# Antibody Fv variants against small ribosomal subunit protein uS8c

The target is small ribosomal subunit protein uS8c from Spirogyra maxima: MSNDIISNMITSIRNAILSKTKTVDILATTTTRSIAKILLQEGFIDGLRERQENGRRLLLLTLHYERKNKSKITTSLRRISKPGLRVYSNHQEIPKVLGGIGIVILSTSKGIMVDREARHKKIGGEIICYVS

The starting Fv, with heavy (HC) and light (LC) chains each numbered sequentially: VH: EVQLVQSGAEVKKPGASVKVSCKASGYTFTSYVMHWVRQAPGQGLEWIGGIGVRNGRTVYRRKFQGRVTMTADTSTSTVYMELSSLRSEDTAVYYCARQEFPEGFDVWGQGTLVTVSS VL: DVQVTQSPSSLSASVGDRVTITCRSSQSLRNFKEIDALSWYLHKPGKAPQLLIYEASNRASGVPDRFSGSGSGTDFTLTISSLQPEDFATYYCMQEYSAPLTFGQGTKVEIK

Backbone model:
Amino acid sequence: MSNDIISNMITSIRNAILSKTKTVDILATTTTRSIAKILLQEGFIDGLRERQENGRRLLLLTLHYERKNKSKITTSLRRISKPGLRVYSNHQEIPKVLGGIGIVILSTSKGIMVDREARHKKIGGEIICYVS
Amino acid sequence: EVQLVQSGAEVKKPGASVKVSCKASGYTFTSYVMHWVRQAPGQGLEWIGGIGVRNGRTVYRRKFQGRVTMTADTSTSTVYMELSSLRSEDTAVYYCARQEFPEGFDVWGQGTLVTVSS
Amino acid sequence: DVQVTQSPSSLSASVGDRVTITCRSSQSLRNFKEIDALSWYLHKPGKAPQLLIYEASNRASGVPDRFSGSGSGTDFTLTISSLQPEDFATYYCMQEYSAPLTFGQGTKVEIK
């Protein structure tokens, strides 16, 4: 699994949030598609479309901004496991964000999934990021 | 200006329900969690529960499970907390407070006094 | 449930004094191997609580420099470097490591 792809996705989303851009293009891979679907299903992005540009497939994520809000971007998306410092958890010790109000995204042997699903399937994995 | 404005004081009889509102303004309502905290006379702060405004998920302190319901209305930027089967020990000031985890509760409502007496 | 206990329950100090309040957790509040999930609040009668410190050591917006937080894991400290008359209040720590979120019992600071 390439952490460069995941890192690029998270950085692109964070940069778009900071610059108040309504949309962000993410290189479409099985991994980024799985993460993007989770973000959509959990309500952290407003839209997800897949499109083709110059022979590559891209995910177009629609981010949410309140009109006339202050300068601060308030969606929290934090990367946890990094190439120089991997963070793993078994299924019993997966952290909960505010008792389950937020989510933790994991990479497991059965794919990328939210903490709730990983606990249900009793599978541990690498902690990719949290979203709240 | 970021503000949380709560509904006014309530006087209720035991066994009744109360629904307190918390209207948010000046920020992206769906980007924060809303919490409810109470303080009974002479007591410390007690967390009741929270609601993820974006996804509607709730977590309640066990002692309130079954008696509390939190809801959010994104069209009005308002969170509600309903507490049922009221008892005298539910007399307290009830606060809403917003949070972007893990940055604490940075903005609080002014508080709503709920008095339960026969 | 994670419990947090403050010490002392109350204290008296003069304006200009250095004041410390401790908060001890029943288990480590270190989340994601990165975040100490503890915050400090000031609460005056008739007012809403006010956030002072988050993530153990980060001062909230608008909070004077005399307030600082330190510690990690299970042991945390709030320090007021030079107590001012407006600092008379009850101070609470709160853990956000796991639900239910819990506050300490409070520390009443009296100016004398």
């Amino acid at each position: 699994m390439s952490n460069d792809i995941i890192s690029n996705m998270i950085t692109s989303i964070r940069n778009a949030i900071l610059s108040k851009t309504k949309t962000v293009d993410i290189l479409a891979t099985t991994t980024t598609r799985s993460i993007a679907k989770i973000l959509l299903q959990e309500g952290f992005i407003d839209g997800l479309r897949e499109r083709q540009e110059n022979g590559r497939r891209l995910l177009l994520l629609t981010l949410h901004y309140e009109r006339k809000n202050k300068s601060k971007i308030t969606t929290s998306l934090r990367r946890i496991s990094k190439p120089g410092l991997r963070v793993y958890s078994n299924h019993q010790e997966i952290p909960k964000v505010l008792g389950g109000i937020g989510i933790v995204i994991l990479s497991t042997s059965k794919g990328i999934m939210v903490d709730r699903e990983a606990r249900h399937k009793k599978i541990g994995g690498e902690i990719i990021c949290y979203v709240s | 200006e970021v503000q949380l404005v709560q509904s006014g004081a309530e006087v209720k009889k035991p066994g009744a329900s109360v629904k307190v509102s918390c209207k948010a303004s000046g920020y992206t309502f769906t980007s924060y969690v809303m919490h409810w905290v109470r303080q009974a006379p002479g007591q410390g702060l007690e967390w009741i529960g929270g609601i993820g405004v974006r996804n509607g998920r709730t977590v309640y302190r066990r002692k309130f499970q079954g008696r509390v319901t939190m809801t959010a209305d994104t069209s009005t930027s308002t969170v509600y907390m309903e507490l049922s089967s009221l008892r005298s020990e539910d007399t307290a000031v009830y606060y809403c407070a917003r949070q972007e985890f893990p940055e604490g509760f940075d903005v609080w409502g002014q508080g709503t006094l709920v008095t339960v007496s026969s | 449930d994670v419990q947090v206990t403050q010490s002392p329950s109350s204290l008296s100090a003069s304006v200009g004094d250095r004041v410390t309040i401790t908060c001890r957790s029943s288990q480590s509040l270190r989340n994601f191997k990165e975040i100490d999930a503890l915050s400090w609040y000031l609460h005056k009668p008739g007012k809403a609580p006010q956030l002072l410190i988050y993530e153990a050591s980060n001062r909230a917006s608008g909070v004077p420099d005399r307030f600082s937080g330190s510690g990690s894991g299970t042991d945390f400290t709030l320090t007021i470097s030079s107590l001012q008359p407006e600092d008379f209040a009850t101070y609470y720590c709160m853990q956000e490591y796991s639900a239910p979120l819990t506050f300490g019992q409070g520390t009443k600071v009296e100016i004398k």

All structures and binding effects here are computed and would need experiments to confirm them.

## Round 1: HC F29N/V59L/E100S and LC I35M

Judged against the starting design, HC F29N/V59L/E100S with LC I35M confers diminished predicted binding. Originally, the HC F29 backbone hydrogen-bonds to target E66 and HC V59 rests against target G99 and I101, while HC E100 and LC I35 only graze the surface. The variant cannot be placed reliably, and no single swap can be blamed.

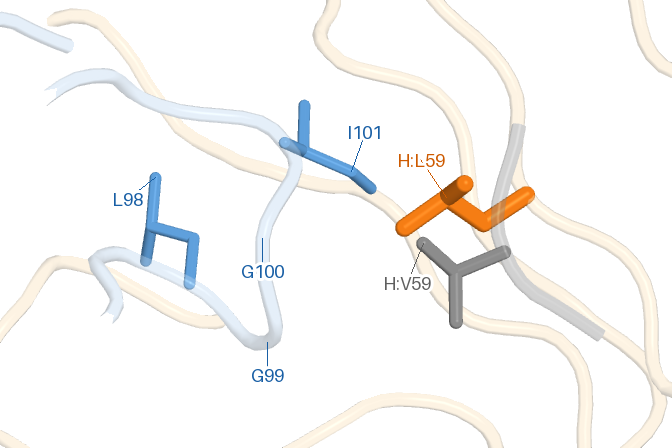
HC V59L near target L98, G99, G100 and I101, with the old side chain gray, the new one orange and target residues blue. The close-ups each come from a single predicted structure, whose polar contacts are dashed; only those that persist from model to model count as bonds in the text.

## Round 2: HC R54V

What HC R54V does to predicted binding, relative to the starting design, is improve it. In CDR-H2, arginine lies against target F44 and hydrogen-bonds to T75, whereas valine meets target H64. HC T30 gains a hydrogen bond to the target T74 backbone, and HC T74 reaches target E66. A compact nonpolar residue may let the neighboring loops settle closer. The swap is carried forward.

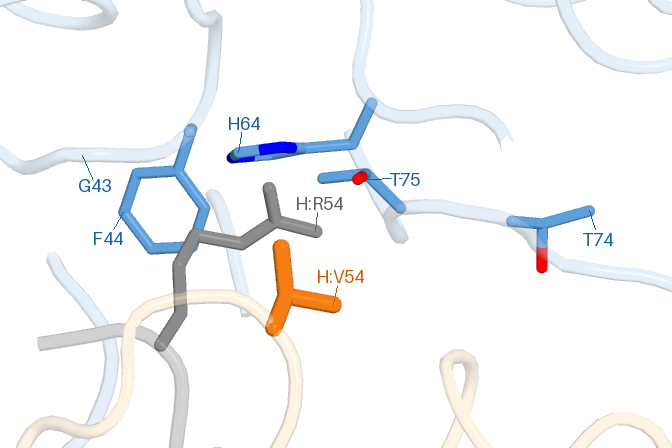
HC R54V beside target F44, H64, T74 and T75.

## Round 3: HC S31A

Computationally, the binder carrying HC S31A binds comparably to the best design so far. Removing this CDR-H1 hydroxyl costs a hydrogen bond to target T74, and HC T74 also leaves target E66. The bond seems to add little, perhaps because water can replace it. The swap is not adopted.

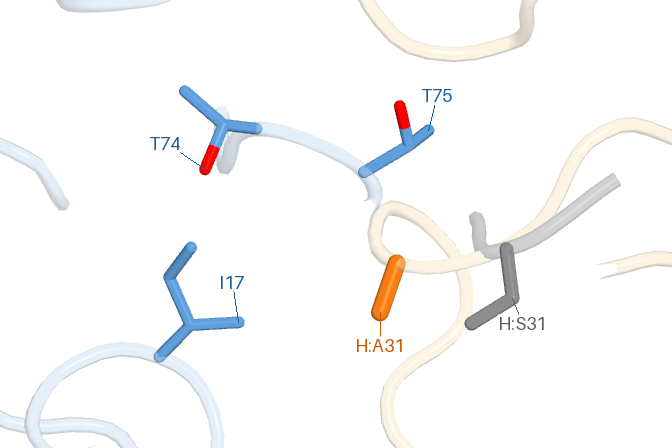
HC S31A beside target I17, T74 and T75.

## Round 4: HC F101M

Against the best design so far, HC F101M confers greatly diminished predicted binding. The CDR-H3 phenylalanine sits on target V97, L98 and Y130, and the variant has no dependable binding geometry. Methionine is hydrophobic too, but its flexible chain probably cannot cover this patch as a flat ring does.

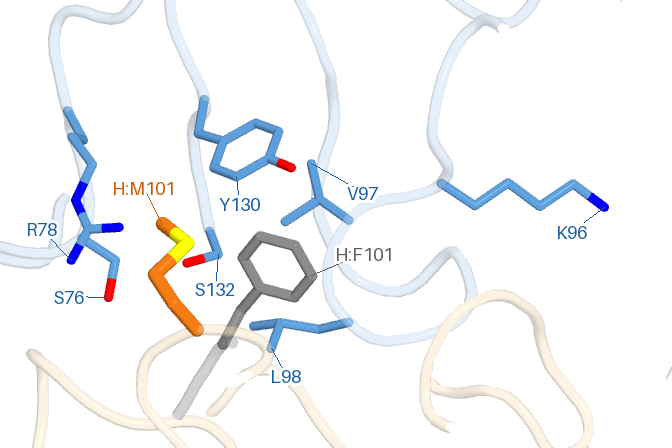
HC F101M near target V97, L98 and Y130.

## Round 5: LC F32I

The predicted effect of LC F32I is to reduce binding sharply from the best design so far. In CDR-L1, phenylalanine nestles among target I80, P95, I127 and Y130. Isoleucine yields no convincing complex, suggesting that a shorter, branched side chain fills this hydrophobic site poorly.

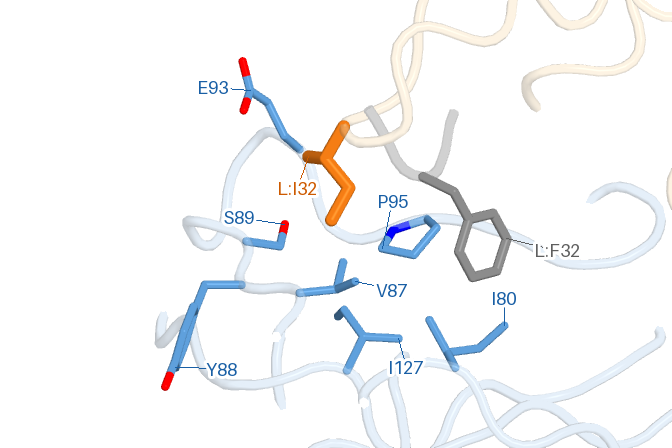
LC F32I, laid onto the earlier design's pose, near target I80, P95 and I127.

## Round 6: HC V33E/N55D and LC N31T/F32L

Computationally, the binder carrying HC V33E/N55D and LC N31T/F32L binds far less favorably than the best design so far. Beforehand, HC V33 contacts target L98 and I101, and HC N55 hydrogen-bonds to the target E42 backbone. LC N31 brushes target P95 and K96, while LC F32 occupies its hydrophobic site.

The variant's placement is uncertain. Burying a glutamate, putting an aspartate near target E42 or removing the ring could each be costly.

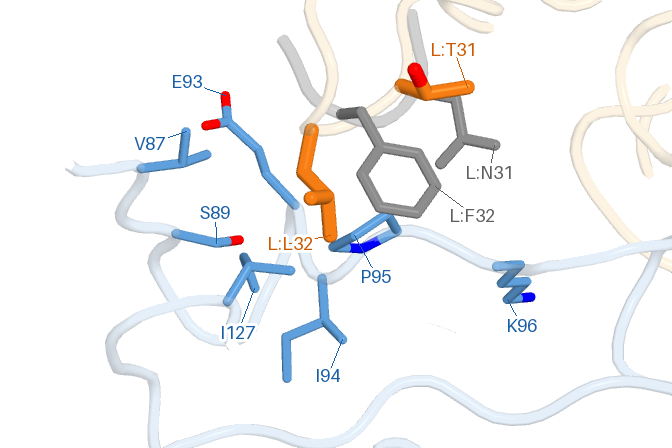
LC N31T/F32L, laid onto the earlier design's pose, near target P95, K96 and I127.

## Round 7: LC Y97H

Judged against the best design so far, LC Y97H confers much weaker predicted binding. The CDR-L3 tyrosine only skims target K96, yet histidine leaves the complex without a reliable model. The contacts do not explain so large a loss.

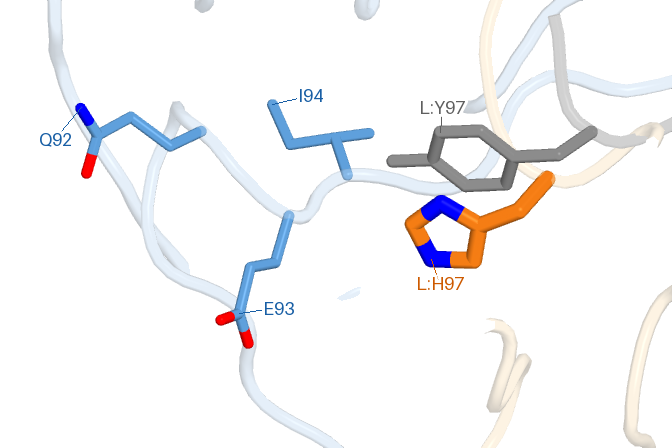
LC Y97H with target Q92, E93 and I94.

## Round 8: HC V54H and LC F32M/A99H

What HC V54H with LC F32M/A99H does to predicted binding, relative to the best design so far, is reduce it greatly. HC V54 touches target H64 and LC A99 grazes target G99, so bulkier histidines might crowd either spot, although the new contacts cannot be assigned. The swaps are not separated, but removing the LC F32 ring again accompanies a large loss.

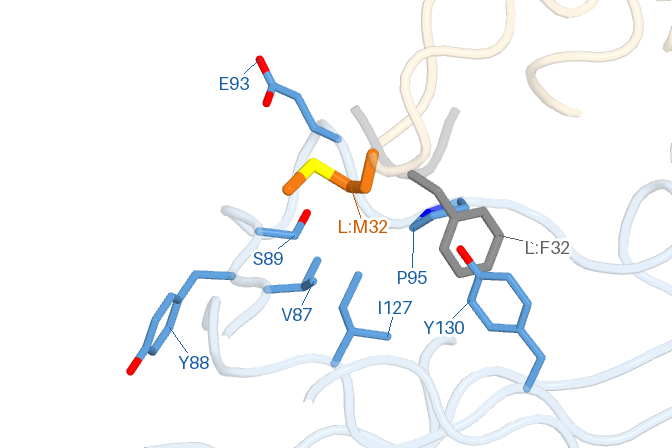
LC F32M near target P95, I127 and Y130.

## Round 9: HC G50I/R57F/F101Y

The binder carrying HC G50I/R57F/F101Y is computed to bind much less favorably than the best design so far. The swaps add bulk at HC G50 near target I101, remove the HC R57 salt bridge to target E42, and put a hydroxyl on the ring facing target V97, L98 and Y130. No trustworthy arrangement emerges, and any of these changes could contribute.

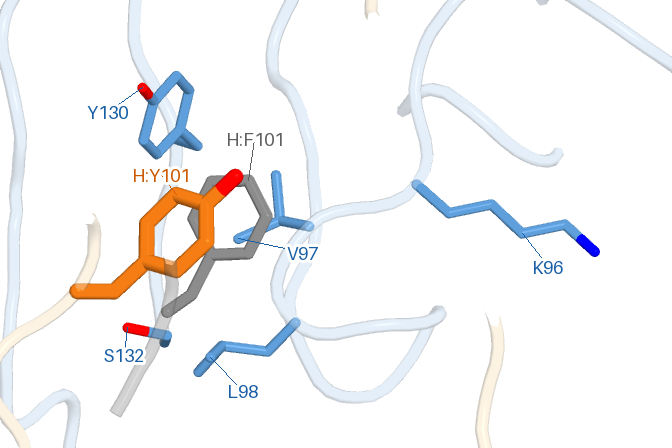
HC F101Y near target V97, L98 and Y130.

## Round 10: HC F101L

Compared with the best design so far, HC F101L confers severely diminished predicted binding. Like methionine, leucine gives no secure model of the complex. The patch formed by target V97, L98 and Y130 apparently needs the size or aromatic face of phenylalanine as well as its hydrophobicity.

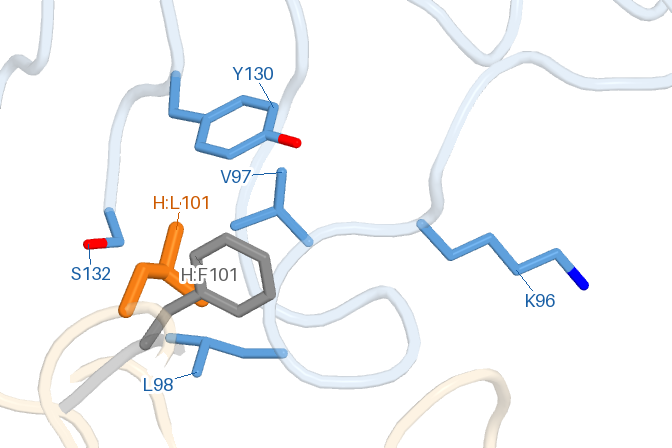
HC F101L near target V97, L98 and Y130.

## Round 11: HC R57T

The modelled effect of HC R57T, relative to the best design so far, is to reduce binding. Threonine keeps the contact with target I101 but loses the salt bridge to target E42, and HC T74 parts from target E66. That salt bridge seems to outweigh any repulsion between the arginine and nearby target R116.

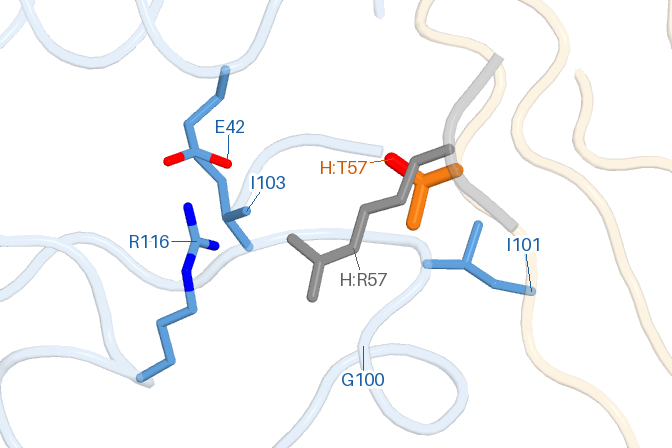
HC R57T near target E42, I101 and R116.

## Round 12: HC S31A and LC N31L/S98E

Computationally, the binder carrying HC S31A and LC N31L/S98E binds far more favorably than the best design so far. LC L31 settles onto target P95, which asparagine only brushed, and LC L101 gains contact with target L98. HC residues 30 and 31 lose their hydrogen bonds to target T74, while LC residue 98 makes no consistent contact in either form.

Since HC S31A alone is neutral, leucine against the nonpolar proline ring is a plausible explanation, though no variant isolates it. All three swaps are carried forward.

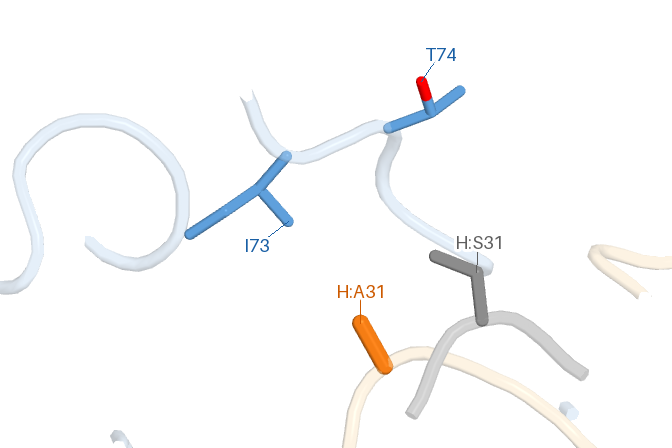
HC S31A beside target I73 and T74.

## Round 13: HC Y32F/V59H/E100L and LC E34V

Judged against the best design so far, HC Y32F/V59H/E100L with LC E34V confers improved predicted binding. HC H59 retains valine's contacts with target G99 and I101 and adds a hydrogen bond to the G99 backbone. HC L100 spans target T74, T75 and S76, where glutamate met only T75, and HC F32 lightly touches target T74.

The LC E34 salt bridge to target R78 is lost, while LC K33 gains a hydrogen bond to the target Y88 backbone. Broader packing and the new bonds may together outweigh that loss. All four swaps are kept.

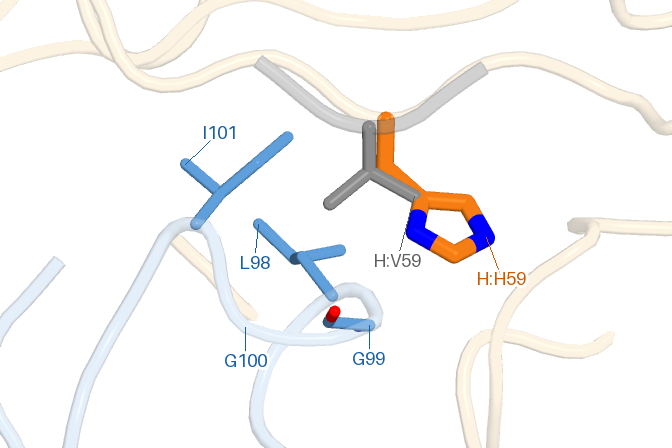
HC V59H near target L98, G99, G100 and I101.

## Round 14: HC R57E/H59A and LC L31F

What HC R57E/H59A with LC L31F does to predicted binding, relative to the best design so far, is reduce it steeply. The salt bridge to target E42 disappears, as do the hydrogen bonds from HC H59 and HC N55 to the target backbone. LC F31 extends beyond target P95 to K96 and V97, without rescuing the combination. Charge reversal near target E42 is a likely contributor, consistent with round 11.

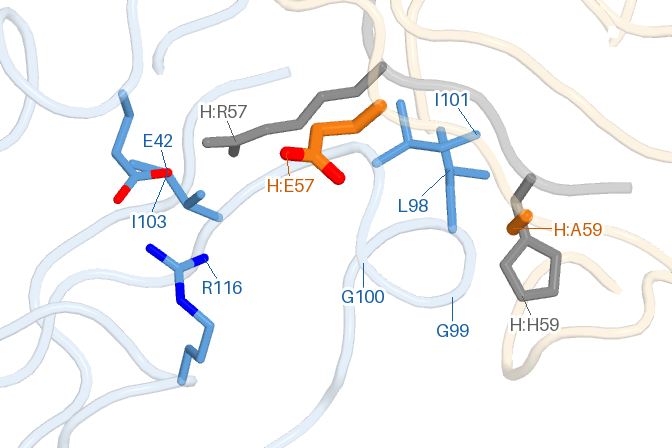
HC R57E/H59A near target E42, G99, I101 and R116.

## Round 15: HC A31S

Computationally, the binder carrying HC A31S binds about as well as the best design so far. Serine hydrogen-bonds to the backbone of target T74, a residue that alanine scarcely reaches. As in round 3, the hydroxyl appears dispensable, and alanine stays.

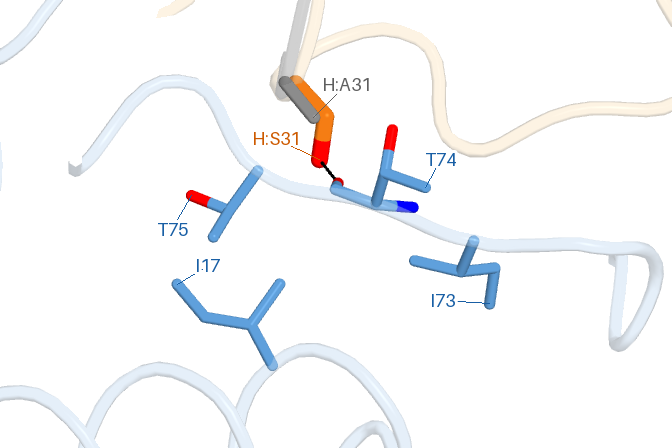
HC A31S beside target I73, T74 and T75.

## The final design: HC S31A/Y32F/R54V/V59H/E100L and LC N31L/E34V/S98E

The best design overall comes from round 13, with a confidently modelled interface and far better predicted binding than the start.

Its sequence is: VH: EVQLVQSGAEVKKPGASVKVSCKASGYTFTAFVMHWVRQAPGQGLEWIGGIGVVNGRTHYRRKFQGRVTMTADTSTSTVYMELSSLRSEDTAVYYCARQLFPEGFDVWGQGTLVTVSS VL: DVQVTQSPSSLSASVGDRVTITCRSSQSLRLFKVIDALSWYLHKPGKAPQLLIYEASNRASGVPDRFSGSGSGTDFTLTISSLQPEDFATYYCMQEYEAPLTFGQGTKVEIK

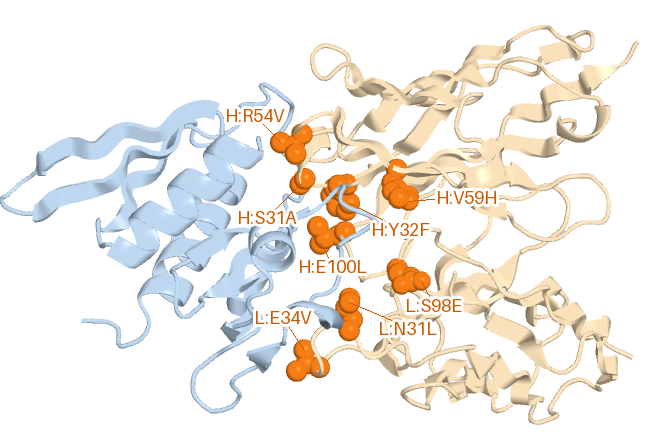
The final complex, with the target pale blue, the binder pale orange and side chains that differ from the start as orange spheres.

## What this target wants from a binder

The predictions favor two phenylalanine anchors: HC F101 on target V97, L98 and Y130, and LC F32 among target I80, P95, V104, I127 and Y130. They also favor a positive charge from HC R57 opposite target E42, and compact valine over arginine at HC 54.

On the evidence of combined swaps only, they favor leucine at LC 31 against target P95, leucine at HC 100 along target T74 to S76, and a hydrogen-bonding histidine at HC 59 beside target G99. HC 31 accepts serine or alanine.

For predicted binding, the changes to avoid are nonaromatic replacements of either anchor, loss or reversal of the HC R57 charge, and histidine in place of LC Y97, despite that tyrosine's slight contact with the target.